# Fitting a nanobody to a bacterial aspartyl protease

This site on a bacterial aspartyl protease poses a mixed chemical problem. Its strands carry oily phenylalanine, leucine and isoleucine side chains alongside positively charged arginines, while its loops bring in acidic residues. A binder has to cover the nonpolar surface without stranding charged groups away from water or a partner.

The target sequence is: MGISFVDLKVINPENHEKSKKLRFLVDSGSTYSFVPAEILKEIGIKPVDERTFYLANGQEISRKMGNAYFEYNKSIGAAPVLFAEENDEPLLGATTLEALQLGLDPFQRKLFPLKLRA

The starting nanobody (VHH) is: ELQLVESGGGLVQAGGSLTVSCAASGDISGIRAMGWSRQAPGKERELVAEIKTGGNTDYADTVKGRFTISRDNAKNTLYLQMNSLKPEDTAMYYCAAIVRILHIMHHRHWGQGTQVTVSG

Predicted structure:
Amino acid sequence: MGISFVDLKVINPENHEKSKKLRFLVDSGSTYSFVPAEILKEIGIKPVDERTFYLANGQEISRKMGNAYFEYNKSIGAAPVLFAEENDEPLLGATTLEALQLGLDPFQRKLFPLKLRA
Amino acid sequence: ELQLVESGGGLVQAGGSLTVSCAASGDISGIRAMGWSRQAPGKERELVAEIKTGGNTDYADTVKGRFTISRDNAKNTLYLQMNSLKPEDTAMYYCAAIVRILHIMHHRHWGQGTQVTVSG
């Protein structure tokens, strides 16, 4: 229903002193997280792969992919990250939410820890 | 194609008030949020205020209590009411819209900006 923004830290897995806190749009309906390419380069995260998406009109969109740690309230998770181009909004996608073991309450617009045991 | 056109900028004395507007036209169906950002000469663009499709708002700490963002859905127009203006509020004010691209990503679209100058 509504849209949510949260602040998270993005960390270089090979050098934890290299990090940046960003404001992310949360969308559990999108697979991947997006971080501005300039920020990923600034903190030393390098592209290692690429993803191509195909739109309904036959148009293709490609983005480089790297690996990052994401930190929220002292929880850290490793997830792939797409190198966002200039017009792409920073986005927290499903793979990062799963890595952090977080859910989104769309009515209260906040992240909450998922229970992994009964 | 989405178009954003700002208006209402101008010169105002410190302590004064001003309202800027942003008319959205074209392909508006995918808009999930709209907002205002500003950029002073030699500084980075900074977020000022946002309003989401559901009506929730968010403000930068530097403007909280002084600025009010609102939207007229019938006219597809975004407003920023700026009160108690300070010289530090002098900047080009840009309208932005966040548009969802299927289940893949979101794009931010920008207008051309409207200048607000606070003297005194």

All structures here are computed, and each outcome is inferred from a model's assessment of the interface rather than measured. Every mutant is built on, and compared with, the best design so far, called the reference. Residues are numbered sequentially along each chain, not by an antibody scheme, and CDR1, CDR2 and CDR3 are the nanobody's binding loops.

## Met105Leu

Met105Leu, in CDR3, is predicted to impair binding severely. In the reference, the methionine rests against the target's Phe34 and Ile61, but with leucine the calculation cannot place the nanobody reliably. Leucine is similarly hydrophobic, though shorter and branched, so shape may be the problem. The starting design remains the reference.

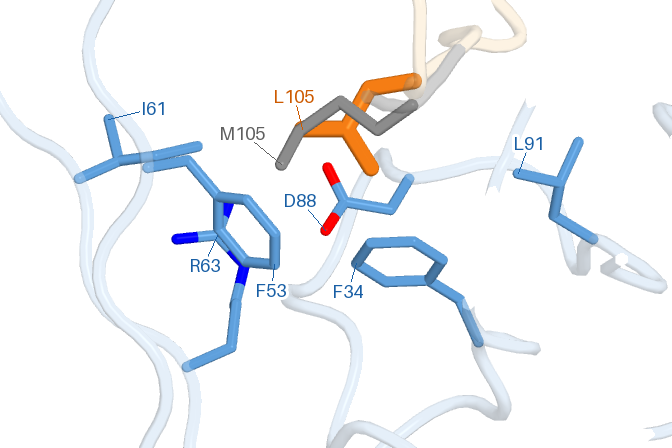
Met105Leu beside target Phe34, Phe53 and Ile61, with the old side chain gray, the new one orange and target residues blue. Here and below, any dashes link polar atoms that lie close in one sampled model; the description keeps to bonds found in a majority of the models.

## Leu102Glu + His106Tyr

The calculation strongly favors the CDR3 pair Leu102Glu + His106Tyr, which becomes the reference. Glu102 keeps leucine's contact with target Leu55 and adds a hydrogen bond to the backbone of Ala56. Like the histidine, Tyr106 lies against target Leu25, Asp27 and Leu91 and bonds backbone to backbone with Glu89, but it also hydrogen-bonds to Asp27.

Elsewhere, binder Arg32 meets target Ile3 and binder Ile101 meets Leu55, while binder Ile98 leaves Leu25. Adding polar bonds while preserving local packing plausibly explains the gain, though this mutant cannot divide the credit between its substitutions.

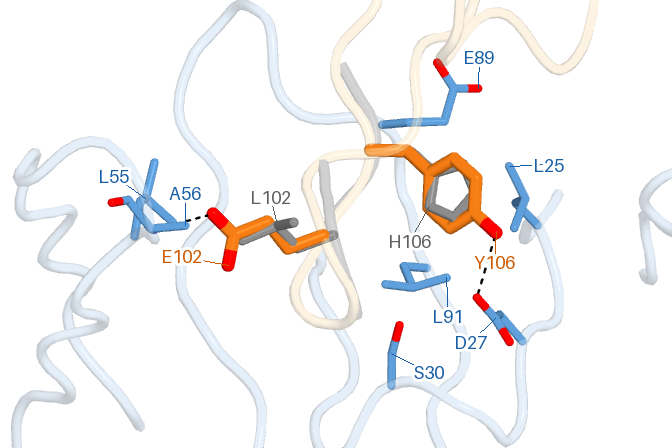
Leu102Glu + His106Tyr with target Leu25, Asp27, Leu55, Ala56, Glu89 and Leu91.

## Ile98Leu

Ile98Leu, in CDR3, is expected to make little difference. The side chain stays against target Glu89 but trades Phe5 for Ile3 and Leu25. Meanwhile, binder Glu50 loses its contact with target Phe5 and its salt bridge to Arg23. Gains and losses may cancel, and Ile98 stays.

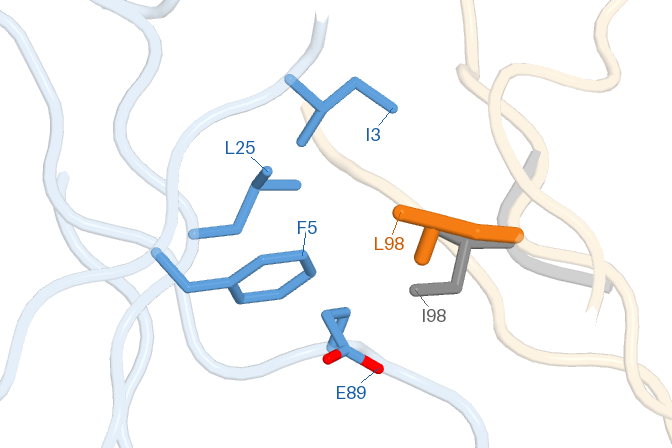
Ile98Leu among target Ile3, Phe5, Leu25 and Glu89.

## Ala33Ile

In CDR1, Ala33Ile is predicted to improve binding and is carried forward. Alanine only grazes target Ile3, whereas isoleucine settles against both Ile3 and Phe5. Binder Lys52 also gains a hydrogen bond to the Ile3 backbone, although binder Ile98 loses Phe5. The larger side chain probably covers nonpolar surface that a methyl group cannot reach.

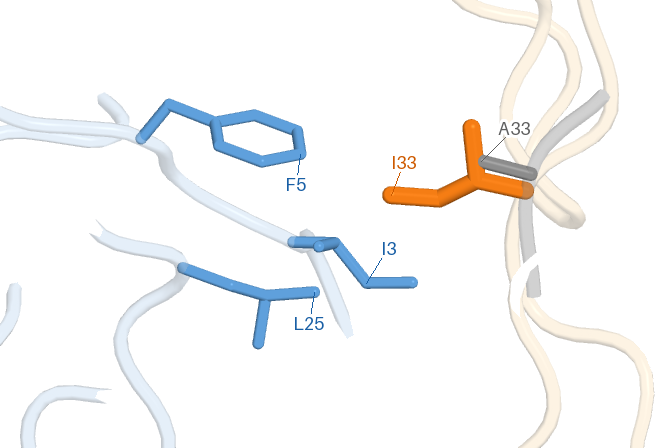
Ala33Ile next to target Ile3, Phe5 and Leu25.

## Met105Trp

Met105Trp is strongly disfavored by the calculation, so methionine stays. Tryptophan touches the same target residues as methionine now does, Phe34, Phe53 and Ile61, and adds a hydrogen bond to Asp88. Other contacts shift both ways: binder Ile98 and His107 gain target Phe5 and Asn87, respectively, while binder Lys52 and Ile101 lose Phe5 and Leu55. The bulky ring may disturb the loop's seating, but the contacts alone do not explain so large a penalty.

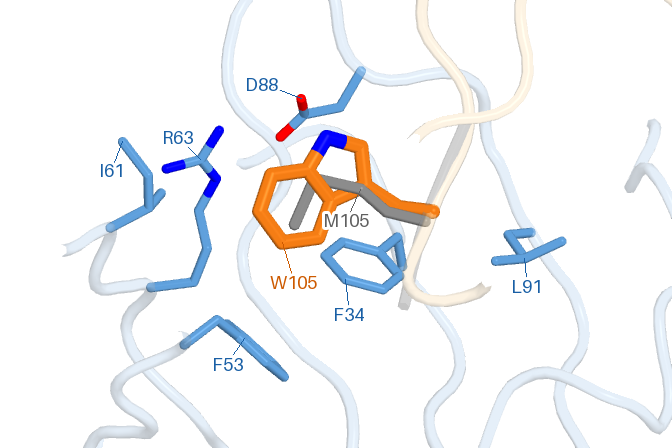
Met105Trp with target Phe34, Phe53, Ile61 and Asp88.

## His107Ser

The CDR3 substitution His107Ser is expected to hurt badly and is set aside. The reference histidine leans on target Asp88 and hydrogen-bonds to it. Serine might be too short to do the same, but the mutant yields no dependable model of the complex, leaving the cause uncertain.

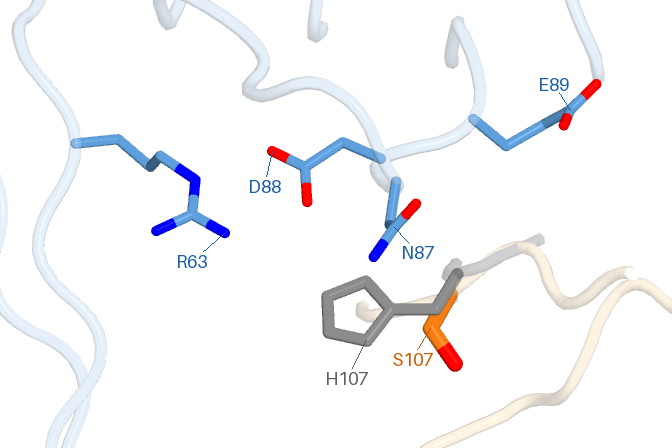
His107Ser laid onto the reference's pose, near target Arg63, Asn87, Asp88 and Glu89.

## Lys52Asp

Lys52Asp, a charge reversal in CDR2, is expected to help and joins the reference. Lysine touches target Ile3 and Phe5 and hydrogen-bonds to the Ile3 backbone, but it also holds a positive charge near target Arg109. Aspartate makes no lasting contact with the target. Relief from repulsion is the likely benefit, apparently worth more than the contacts given up.

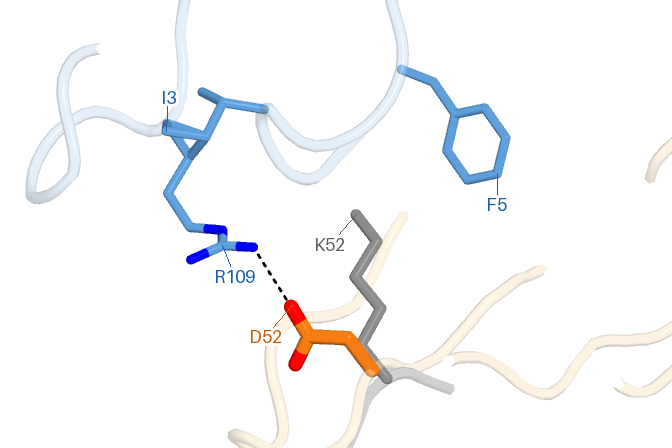
Lys52Asp with target Ile3, Phe5 and Arg109.

## Met105Gly

The calculation disfavors Met105Gly, and the reference is unchanged. Methionine's packing against target Phe34, Phe53 and Ile61 gives way to glancing contact with Ser30, Phe34 and Leu91, and binder Ile101 loses target Leu55. Binder Arg100 gains hydrogen bonds to target Ser30 and the Gly29 backbone, but these seem too little to offset an uncovered hydrophobic patch.

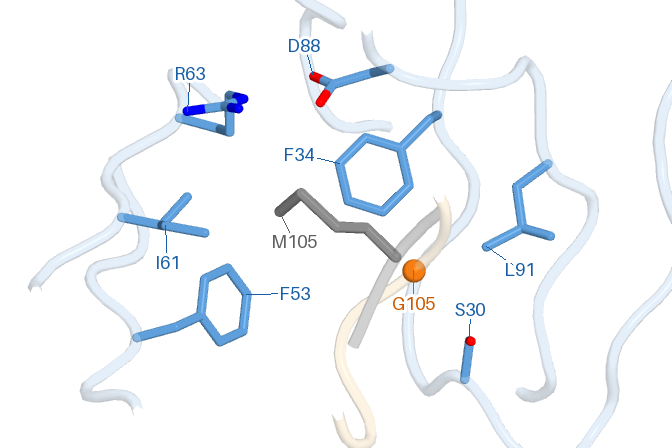
Met105Gly among target Ser30, Phe34, Phe53, Ile61 and Leu91.

## His103Phe

Predicted binding is about the same with His103Phe, which is not kept. Either ring at this CDR3 position merely brushes the target loop of Gly29, Ser30 and Thr31. With so little surface buried, extra hydrophobicity presumably has nothing to work on.

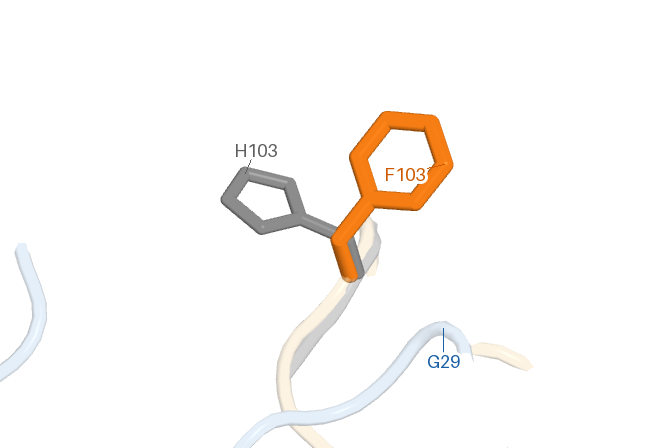
His103Phe near target Gly29.

## Tyr106Asn

Tyr106Asn is predicted to impair binding, so tyrosine remains. Asparagine preserves the hydrogen bond to target Asp27, the backbone bond with Glu89 and the contacts with Leu25 and Leu91. However, packing against Asp27 is lost, while binder Asn56 picks up target Arg109. Since the hydrogen bonds survive, the broad aromatic ring seems to contribute something of its own.

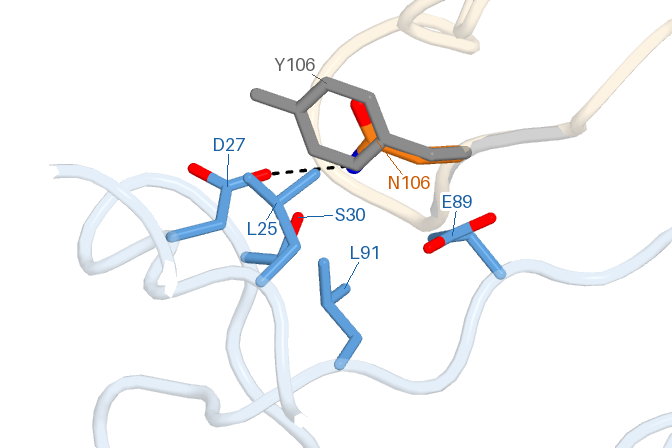
Tyr106Asn with target Leu25, Asp27, Glu89 and Leu91.

## Glu102Val + Arg108Ala

Together, Glu102Val + Arg108Ala are expected to hurt greatly, and neither is kept. In the reference, Glu102 bonds to the backbone of target Ala56. Arg108, also in CDR3, forms a salt bridge with target Glu89 and a backbone bond with Asn87, despite lying near the like-charged Arg23. The new side chains can supply neither hydrogen bonds nor charge, but no trustworthy binding arrangement emerges, and this pair cannot show which substitution is responsible.

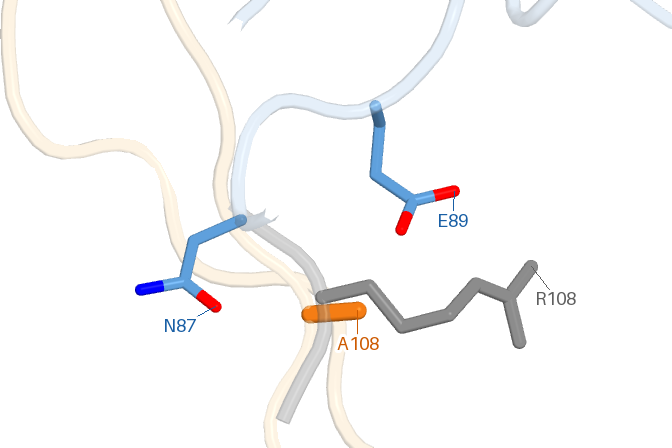
The Arg108Ala substitution beside target Asn87 and Glu89.

## Ile104Leu

The calculation is indifferent to Ile104Leu, in CDR3. Leucine retains isoleucine's contact with target Phe53 and also reaches Phe34. Either isomer appears to suit this aromatic surface, and the reference keeps isoleucine.

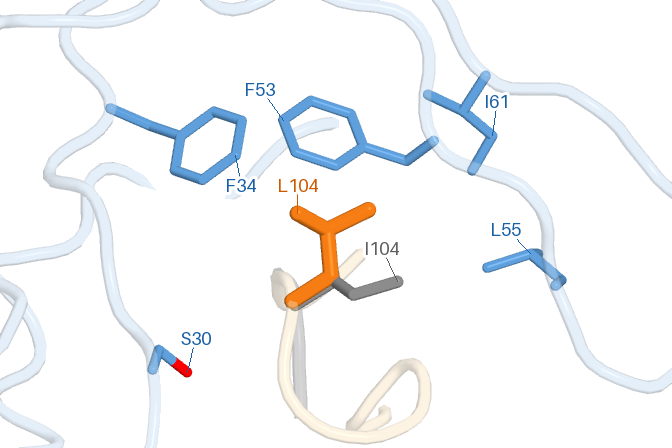
Ile104Leu with target Phe34, Phe53, Leu55 and Ile61.

## His103Asn

His103Asn is expected neither to help nor to hurt. The small amide skims target Gly29, Ser30 and Thr31 just as histidine does, suggesting that a ring is unnecessary here. Histidine stays.

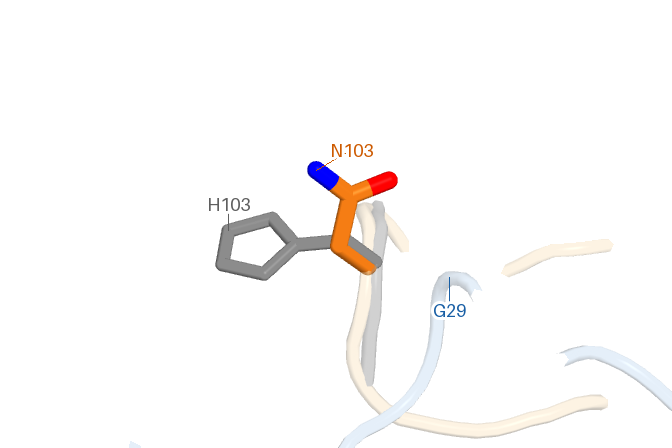
His103Asn beside target Gly29.

## Asp58Glu + His107Arg

Asp58Glu + His107Arg leaves predicted binding essentially unchanged and is not adopted. In CDR2, Asp58 scarcely reaches target Arg23, whereas the longer Glu58 forms salt bridges with Arg23 and Arg109. Arg107 replaces histidine's contacts to target Asp88 with a salt bridge and hydrogen-bonds to the Glu86 backbone, but it also approaches target Arg63. That repulsion, or the cost of stripping water from charges, may absorb any gain.

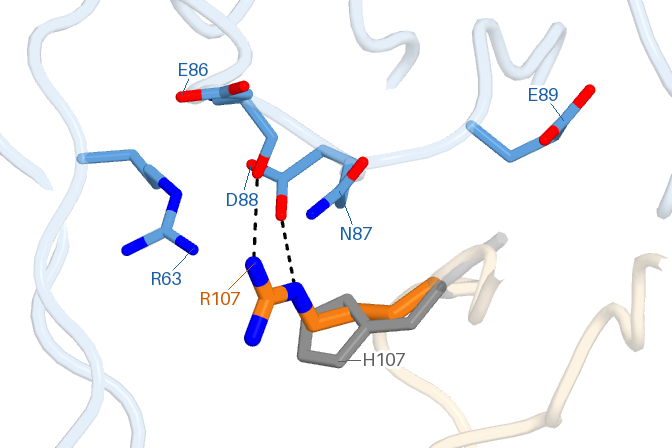
The His107Arg substitution with target Arg63, Glu86 and Asp88.

## His103Gln

No appreciable change is predicted for His103Gln, so the reference stands. Like histidine, glutamine stays at the fringe of target Gly29, Ser30 and Thr31. Its longer reach compared with asparagine apparently finds no useful partner.

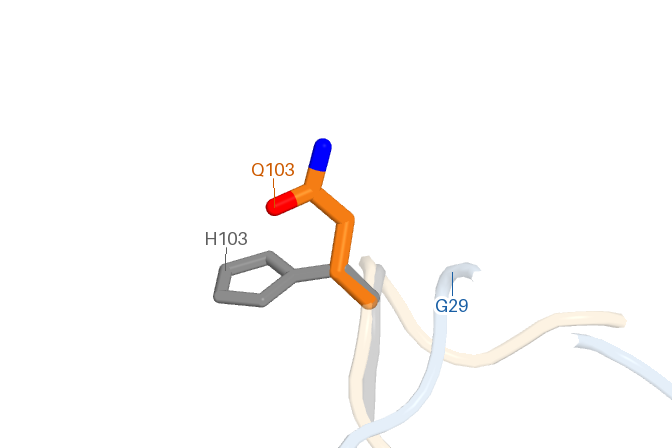
His103Gln next to target Gly29.

## Ile33Val

Ile33Val comes out level with the reference in the calculation. Isoleucine now contacts only target Phe5, while valine touches Ile3 and Phe5. A slightly smaller branched side chain seems sufficient for this patch, though isoleucine is retained.

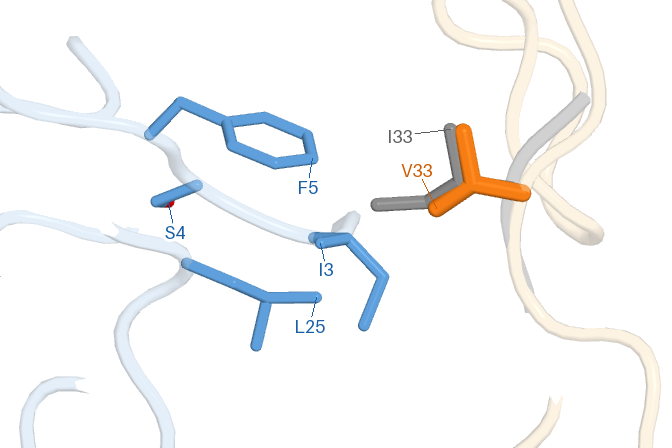
Ile33Val among target Ile3, Ser4, Phe5 and Leu25.

## His107Thr

His107Thr is predicted to be roughly neutral and is not carried forward. Threonine gives up the hydrogen bond to target Asp88 and only lightly touches Asn87, Asp88 and Glu89. Elsewhere, the backbone of binder Thr57 bonds to target Arg109, and binder Met105 reaches Asp88, perhaps compensating. Histidine's hydrogen bond therefore looks dispensable, and its loss alone cannot explain the serine result.

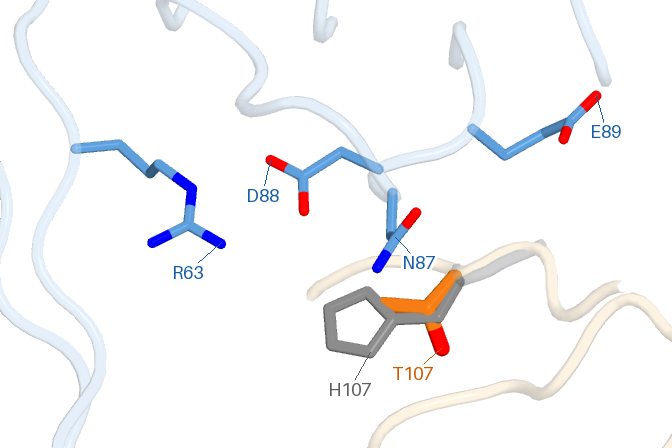
His107Thr with target Arg63, Asn87, Asp88 and Glu89.

## Asp58Glu

On its own, Asp58Glu is expected to have little effect, and aspartate stays. A faint contact with target Arg23 gives way to a salt bridge with Arg109, which may only just repay the lost hydration. This also suggests that His107Arg is close to neutral in the earlier pair.

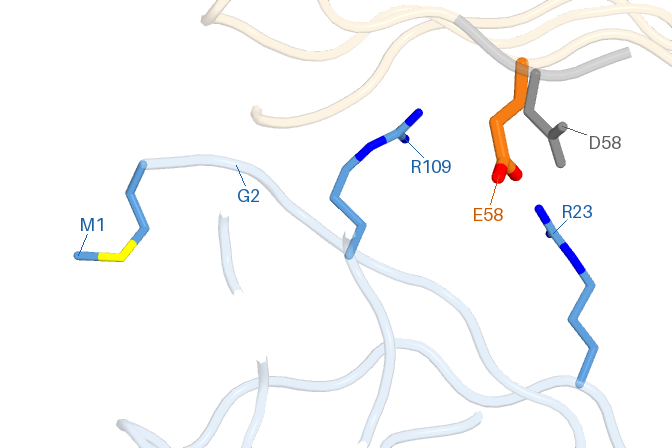
Asp58Glu near target Arg23 and Arg109.

## Glu102Val

Glu102Val alone is predicted to impair binding sharply and is rejected. Valine still sits against target Leu55, but its side chain cannot hydrogen-bond to the Ala56 backbone. New contacts from binder Asn56 to target Arg109 and from binder His107 to target Asn87 do not rescue it. The lost bond is the likeliest cause. This substitution could also account for the earlier pair's result, leaving the importance of Arg108 unresolved.

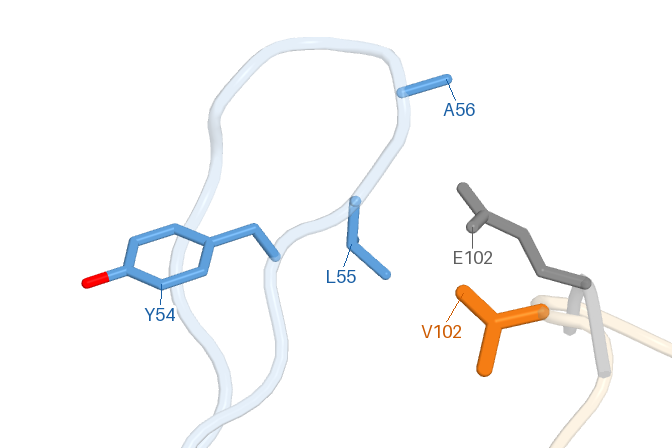
Glu102Val beside target Tyr54, Leu55 and Ala56.

## Ala33Ile + Lys52Asp + Leu102Glu + His106Tyr

The best design of the series combines these substitutions. The calculation favors it strongly over the start and models its interface with confidence.

Its sequence is: ELQLVESGGGLVQAGGSLTVSCAASGDISGIRIMGWSRQAPGKERELVAEIDTGGNTDYADTVKGRFTISRDNAKNTLYLQMNSLKPEDTAMYYCAAIVRIEHIMYHRHWGQGTQVTVSG

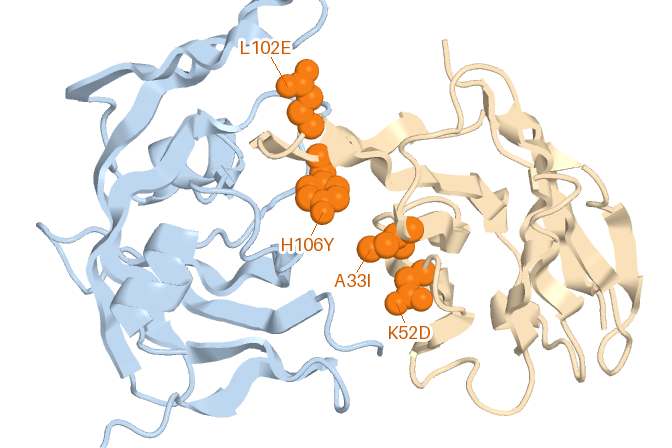
The whole final complex, with the target pale blue, the binder pale orange and side chains that differ from the start as orange spheres.

## What this target wants from a binder

The predictions favor an interface carried mainly by CDR3. At binder position 102 they prefer glutamate, which can lie along target Leu55 while bonding to the Ala56 backbone. At 105 they prefer slender, flexible methionine against target Phe34, Phe53 and Ile61. At 106 they favor tyrosine, combining broad packing with a hydrogen bond to target Asp27. Binder Arg100 and Arg108 form modelled salt bridges with target Asp27 and Glu89, although neither is tested alone.

Outside CDR3, the calculation favors isoleucine or valine at binder position 33, against target Phe5, and aspartate over lysine at 52, where lysine sits near target Arg109. Binder position 103 accepts every residue tried, and 58, 98 and 104 tolerate conservative swaps. Position 107 accommodates histidine, threonine and apparently arginine.

The predictions argue against valine at 102, leucine, tryptophan or glycine at 105, asparagine at 106 and serine at 107. Extra salt bridges bring no clear computed benefit here. The favored binder fits the hydrophobic patches closely, with hydrogen bonds placed alongside that packing.